Side-chain replacements in a nanobody against a Streptomyces AraC/XylS-type protein

The target is an HTH araC/xylS-type domain-containing protein from Streptomyces.

Target sequence: MTEHPQPASRSRQGVIEAIRWTEDHLDQKFNVEDLAIRAHVSRKTFQRHFHAVTGSAPLEWLIARRIDLAKHLLETTNLPIRAVARRSGFHGESLFRYHWRRLMGGTPSAWRTHRSKDQQSA

Starting nanobody, numbered sequentially along its chain: QVQLVESGGGSVQAGGSLRLSCAASGRTFSLAHMAWFRQAPGKERENVAVIITSSGSTYYAESVKGRFTISRDNAKNTVYLQMNSLKPEDTAVYYCAATTLNPPDNELPEFYLYWGQGTQVTVSS

This is the structural model for those sequences.
């Protein structure tokens, strides 16, 4: 029974299911340890399988996904930046602005303003 | 957060052609791979073709190489599967799938986070 390398296959499936859960719950407070628990694996095992699946470290991946949610909120609401940060799963506005600048460049406010001009000028 | 809607399925005689379409909507900005899968009755779902959104690179199952072509219209976020020289063994439900993941094994269905409802393709002798 080559069959079914049960521990490895189940560990990878658990990680995939944790990723699927994350896509629907980005606005909630949780960390990488919580995801490992959802996947029913140790943190070390989670990180190994997560990298195999995504090509990224879990924390960096989570940050990028939350920035994507923030982009959506900036485009579809008039929420102040502090509220966008909170609803995107960031603990504070400063950390949100740090990761935004690193991943997107500039500021969230400037990006929102530029997007509004582009939409109106179409 | 992404919806996929397939169209273009139907019945055709062996040797014929069909073109499937998959329209993606919602937060499509971060999609990394889009793919077609198929599932015949009593069989496991299998990959047919994959397109990598950033490079346009494509991959095909051996059973369809030279007959099927995957392509993408970036402006419409629509993926196509052109199926030529169809055979009865191509009969299956065809699913559009997409993922924000960038896995090395992009042919495996467990890496795809979003799926369409499927469209039936029937090839008769």
């Amino acid at each position: 029974m080559t069959e079914h390398p049960q521990p490895a296959s189940r560990s990878r499936q658990g990680v995939i299911e944790a990723i699927r859960w994350t896509e629907d719950h980005l606005d909630q407070k949780f960390n990488v340890e919580d995801l490992a628990i959802r996947a029913h694996v140790s943190r070390k095992t989670f990180q190994r399988h997560f990298h195999a699946v995504t090509g990224s470290a879990p924390l960096e991946w989570l940050i990028a996904r939350r920035i994507d949610l923030a982009k959506h909120l900036l485009e579809t609401t008039n929420l102040p930046i502090r509220a966008v940060a909170r609803r995107s799963g960031f603990h504070g506005e400063s950390l949100f602005r740090y990761h935004w600048r690193r991943l997107m460049g500039g500021t969230p406010s400037a990006w929102r303003t530029h997007r509004s001009k582009d939409q109106q000028s179409a | 957060q992404v919806q996929l809607v397939e169209s273009g399925g139907g019945s055709v005689q062996a040797g014929g052609s069909l073109r499937l379409s998959c329209a993606a909507s919602g937060r499509t900005f971060s999609l990394a791979h889009m793919a077609w899968f198929r599932q015949a009755p009593g069989k496991e779902r299998e990959n047919v073709a994959v397109i990598i959104t950033s490079s346009g690179s494509t991959y095909y199952a051996e059973s369809v190489k030279g007959r099927f072509t995957i392509s993408r219209d970036n402006a419409k976020n629509t993926v196509y599967l052109q199926m030529n020289s169809l055979k009865p063994e191509d009969t299956a439900v065809y699913y559009c799938a997409a993922t924000t993941l960038n896995p090395p094994d992009n042919e495996l269905p467990e890496f795809y986070l979003y799926w369409g409802q499927g469209t039936q393709v029937t090839v008769s002798s």

All structures and changes in binding described here are computational predictions, not experimental observations.

1. We begin with L108D, in the nanobody's CDR3, which is predicted to be neutral. Neither leucine nor aspartate gives a reliably placed complex, so we have no contacts to compare. The starting design remains the current lead.

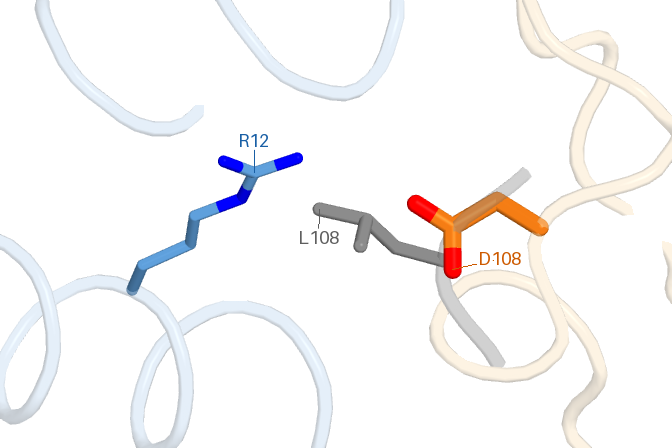
L108D is shown near target R12, with the old side chain gray, the new one orange and the target's residues blue. The close-ups each come from a single predicted structure, whose polar contacts are dashed; some don't hold up in repeat predictions, and the text doesn't count them.

2. T100V, also in CDR3, is predicted to bind better. The nanobody now takes a definite position, with its V100 against target R65. Valine has threonine's branched shape with a methyl in place of the hydroxyl, which probably suits the hydrocarbon stretch of the arginine. This mutant becomes the current lead.

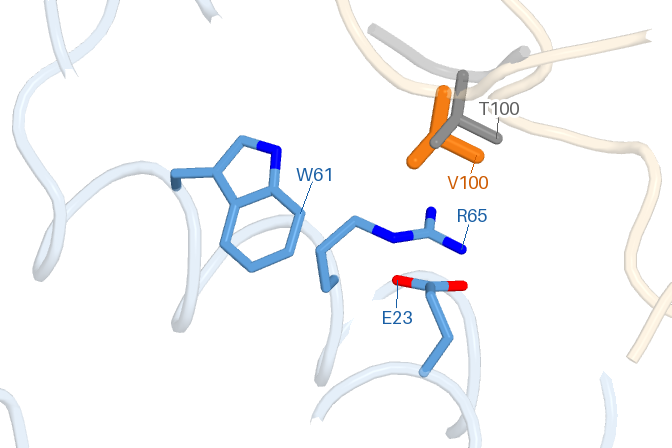
T100V is shown with target E23, W61 and R65.

3. R27L, in CDR1, is strongly disfavored by the calculation. The binder's arginine forms a salt bridge with target E23, hydrogen-bonds to its backbone, and rests on target L69 and H72. Leucine removes a like-charge pairing with target R65 but can make neither polar bond, which may be why the mutant has no dependable placement. We keep R27.

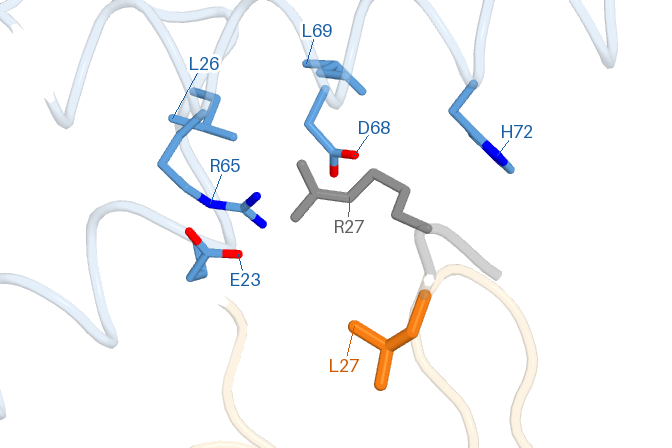
R27L is overlaid on the current lead's pose, with target E23, R65, L69 and H72.

4. Y112M, in CDR3, is predicted to bind worse. The tyrosine only grazes target R20, yet with methionine the docking becomes uncertain. So faint a contact does not explain the loss. Y112 stays.

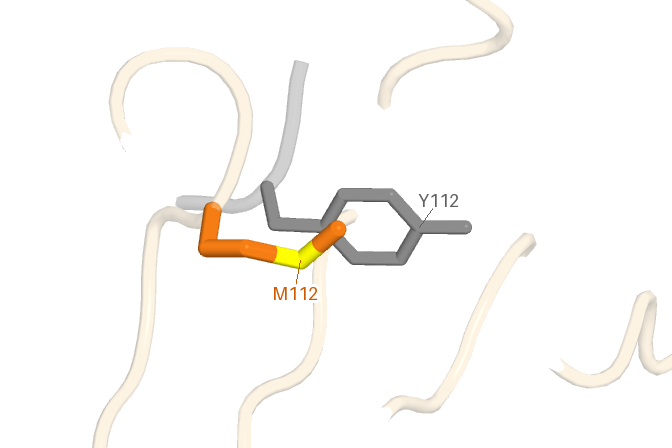
Y112M is shown with no target residue close enough to draw.

5. Y114N, in CDR3, is predicted to destabilize the complex greatly. The tyrosine hydrogen-bonds to target E23, while the mutant has no well-defined position. Asparagine can also donate hydrogen bonds, but is probably too short to make this one. The current lead is unchanged.

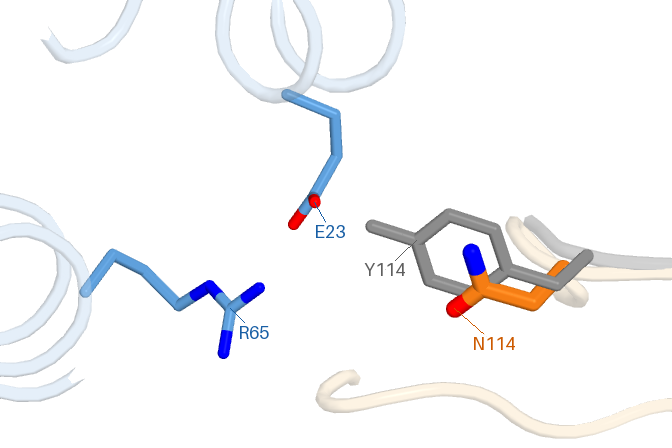
Y114N is shown with target E23 and R65.

6. G26R, in CDR1, is predicted to be deleterious. The glycine lightly brushes target H72, and the arginine mutant cannot be placed reliably. A long side chain may crowd this spot, or the loop may need glycine's flexibility; the contacts do not settle it. We retain G26.

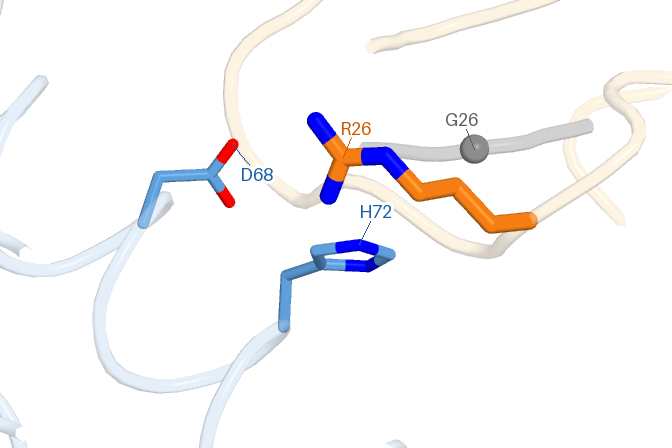
G26R is shown with target D68 and H72.

7. Y112Q, back in CDR3, is predicted to bind far worse. Tyrosine's marginal contact with target R20 again gives way to an uncertain complex. Since both a nonpolar and a polar flexible side chain do poorly, the ring may support the loop's own shape. The tyrosine remains.

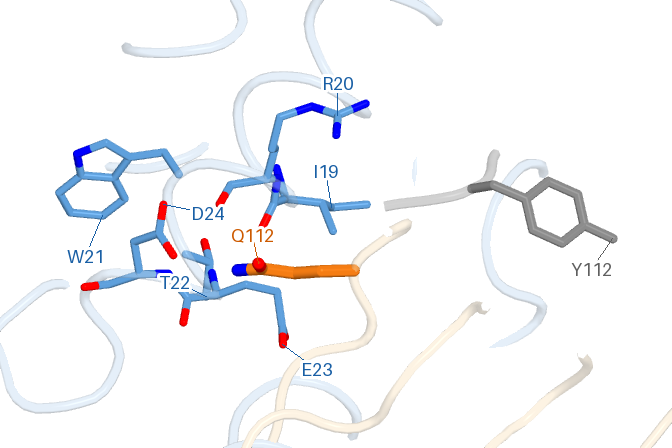
Y112Q is overlaid on the current lead's pose, with target residues I19 through D24.

8. L113D, in CDR3, is predicted to be strongly deleterious. The leucine hydrogen-bonds through its backbone to target R20, and the mutant has no convincing arrangement. Aspartate might look like a good partner for arginine, but a short, charged side chain may disturb the backbone that makes this bond. We keep L113.

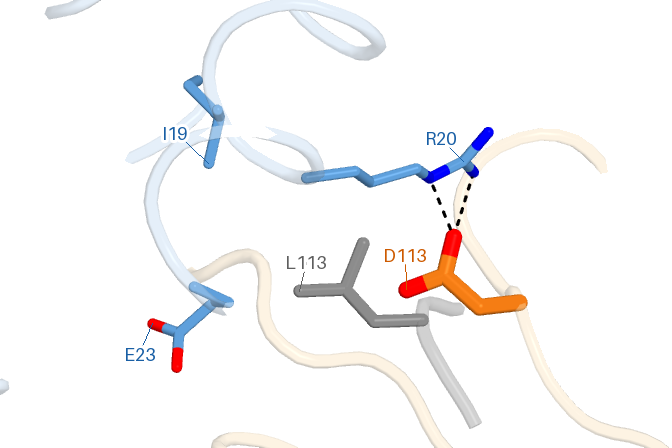
L113D is shown with target I19, R20 and E23.

9. L101N, in CDR3, is disfavored by the calculation. The leucine lies against I19 on a target helix, whereas asparagine leaves the binding mode unresolved. The two are similar in size, so the likely problem is a polar amide facing a hydrophobic surface. L101 stays.

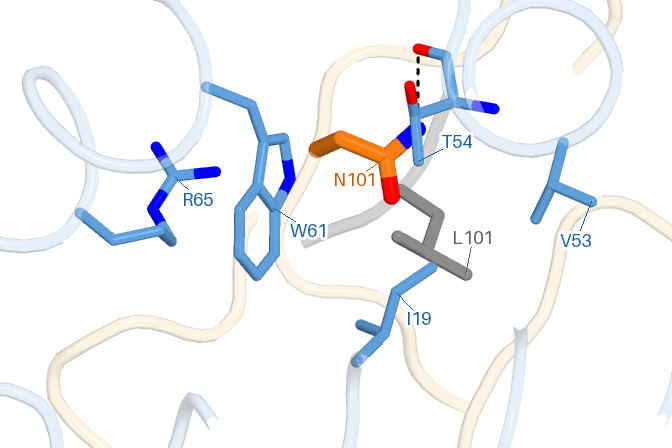
L101N is shown with target I19, V53, T54 and W61.

10. F111Q, in CDR3, is predicted to bind much worse. The phenylalanine ring covers target R12, I16 and V53, all on helices, and without it no trustworthy complex emerges. Glutamine presumably lacks the broad nonpolar face that this patch suits. The current lead stands.

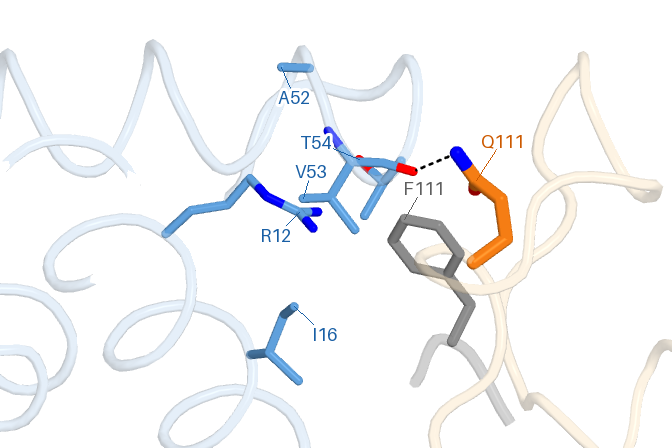
F111Q is shown with target R12, I16 and V53.

11. F111Y is predicted to stabilize the complex. Tyrosine preserves the ring's contacts with target R12, I16 and V53 and adds a hydrogen bond to R12. Binder E110 loses its salt bridge to that same arginine, but the exchange appears worthwhile. The current lead now carries T100V and F111Y.

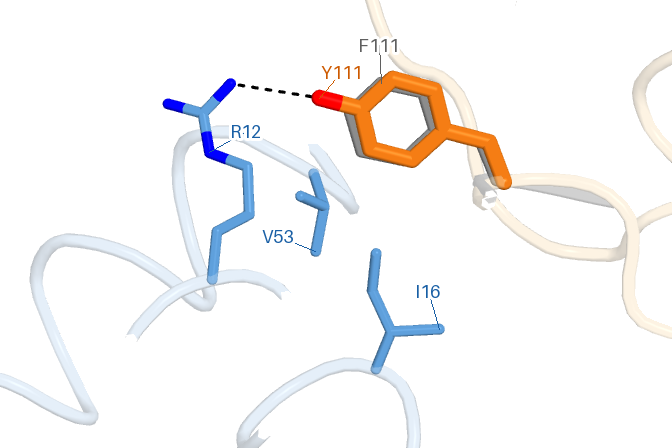
F111Y is shown with target R12, I16 and V53.

12. F29Y, in CDR1, is predicted to be neutral. Phenylalanine sits against target K71, W111 and R115; tyrosine lies against target D68, K71, E75 and W111 and hydrogen-bonds to E75 and R115. Elsewhere, binder R27 escapes the like charge of target R65, but binder V100 loses its contact with that residue. Gains and losses may cancel, and we keep F29.

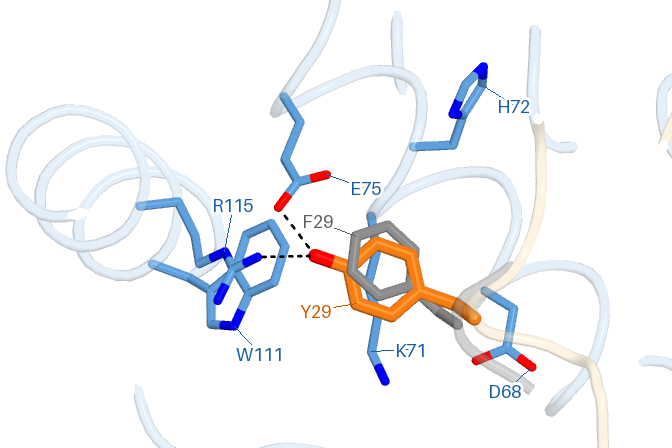
F29Y is shown with target D68, K71, E75, W111 and R115.

13. V100A, in CDR3, is heavily disfavored by the calculation. Valine leans on target R65, and trimming it to alanine leaves the docking in doubt. Taken with the threonine result, this suggests that the position needs both bulk and nonpolar character. V100 stays.

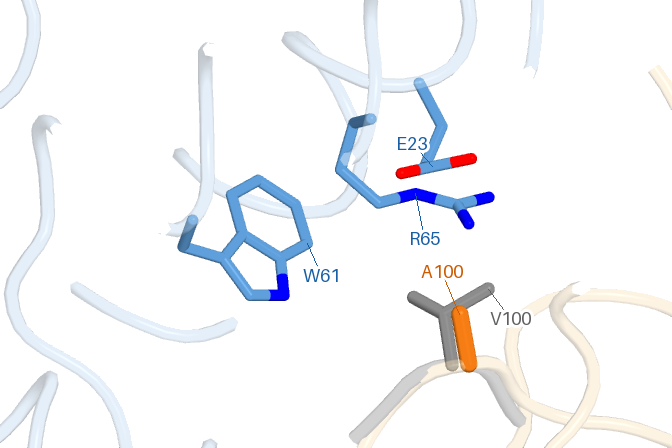
V100A is shown with target E23, W61 and R65.

14. Y111D, in CDR3, is predicted to destabilize the complex severely. It removes the ring that meets target R12, I16 and V53, along with the hydroxyl, and the mutant has no settled position. A charge complementary to R12 apparently cannot substitute for aromatic packing. We retain Y111.

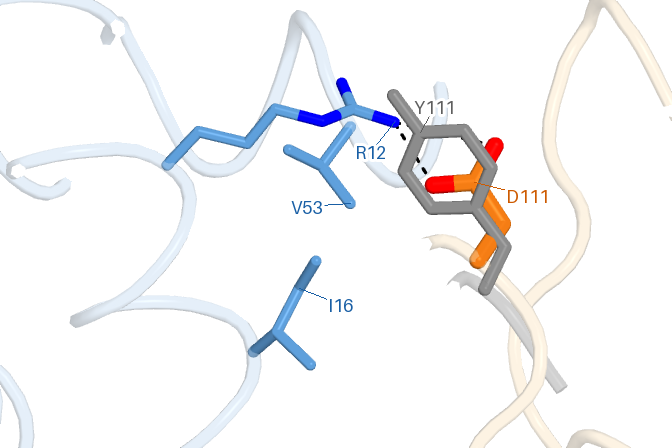
Y111D is shown with target R12, I16 and V53.

15. L113E, in CDR3, is predicted to bind far worse. Leucine's backbone bond to target R20 once more gives way to an ill-defined complex. Glutamate reaches farther than aspartate, so short reach alone is an unlikely explanation; added charge or lost hydrophobicity fits both mutants. L113 remains.

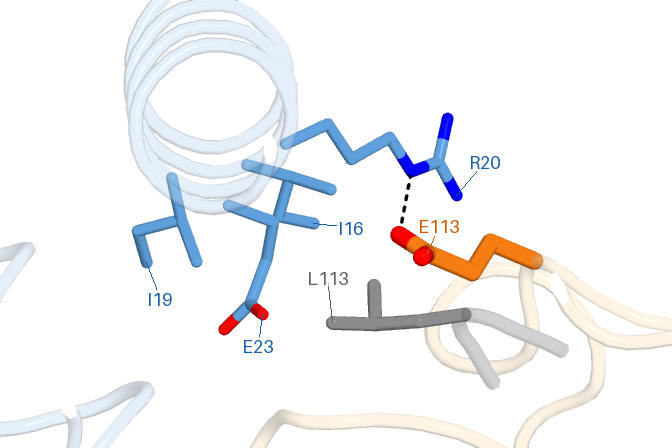
L113E is shown with target I16, I19, R20 and E23.

16. S30G, in CDR1, is predicted to be highly beneficial. Serine hydrogen-bonds to target R65 and D68 and presses against D68, while glycine only skims them. However, neighboring binder F29 gains a backbone hydrogen bond to R65, so glycine may let the loop settle more favorably against the helix. This replacement joins the current lead.

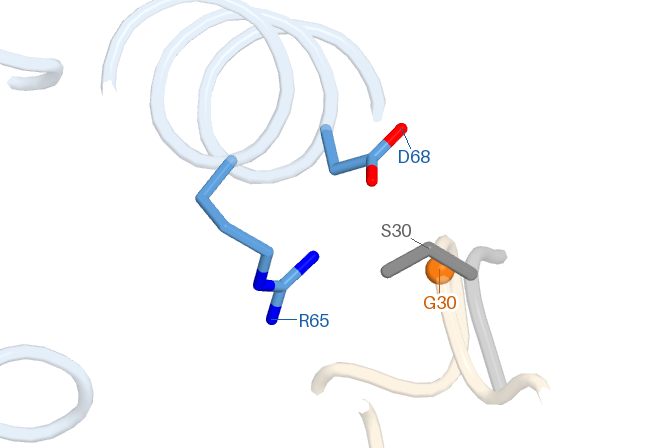
S30G is shown with target R65 and D68.

17. P103I, in CDR3, is predicted to bind worse. Proline makes only glancing contact with target A52 and V53. Isoleucine rests more fully on V53, but binder N102 loses its backbone-to-backbone hydrogen bond with that residue. Proline's rigidity may hold the loop in register for this bond, and we keep it.

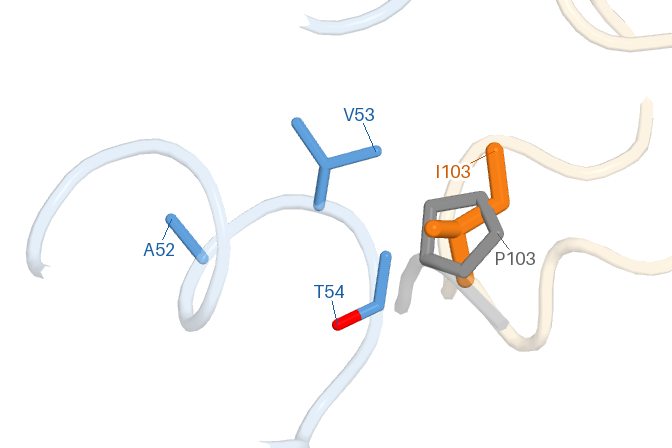
P103I is shown with target A52, V53 and T54.

The best design overall combines S30G, T100V and F111Y. It is predicted to bind far better than the starting nanobody, and its interface is modelled with confidence.

Final nanobody: QVQLVESGGGSVQAGGSLRLSCAASGRTFGLAHMAWFRQAPGKERENVAVIITSSGSTYYAESVKGRFTISRDNAKNTVYLQMNSLKPEDTAVYYCAATVLNPPDNELPEYYLYWGQGTQVTVSS

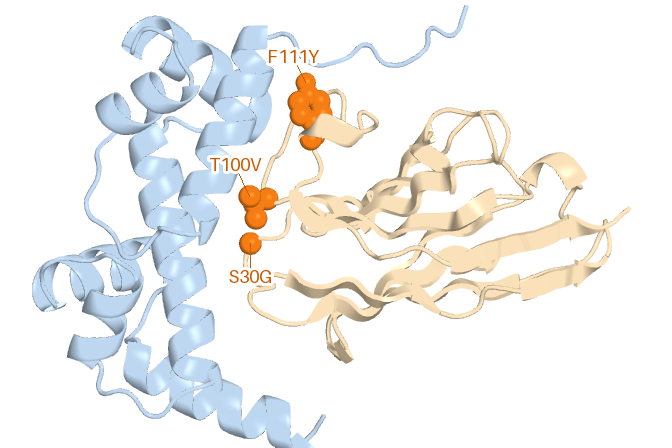
The whole final complex is shown with the target pale blue, the binder pale orange and the side chains that differ from the start as orange spheres.

So what does this target want from a binder? In CDR3, the predictions favor nonpolar side chains of adequate size: valine at 100 against target E23, W61 and R65, and leucine at 101 against target I16 and I19. At binder position 111 they favor an aromatic ring, preferably tyrosine, which in the final model lies on target I16 and hydrogen-bonds to R12. In CDR1, they favor arginine at 27, paired with target E23, and accept either phenylalanine or tyrosine at 29, beside target K71 and W111.

The predictions also favor keeping the backbone hydrogen bonds from binder F29, N102 and L113 to target R65, V53 and R20, respectively. Glycine at 30, proline at 103 and leucine at 113 appear to support them. Binder G26, Y112 and Y114 are worth retaining too, although they are not among the main final contacts. The calculations argue against shrinking position 100, putting amides at 101 or 111, placing acids at 111 or 113 just because a target arginine is near, and gaining side-chain packing at the cost of a backbone hydrogen bond.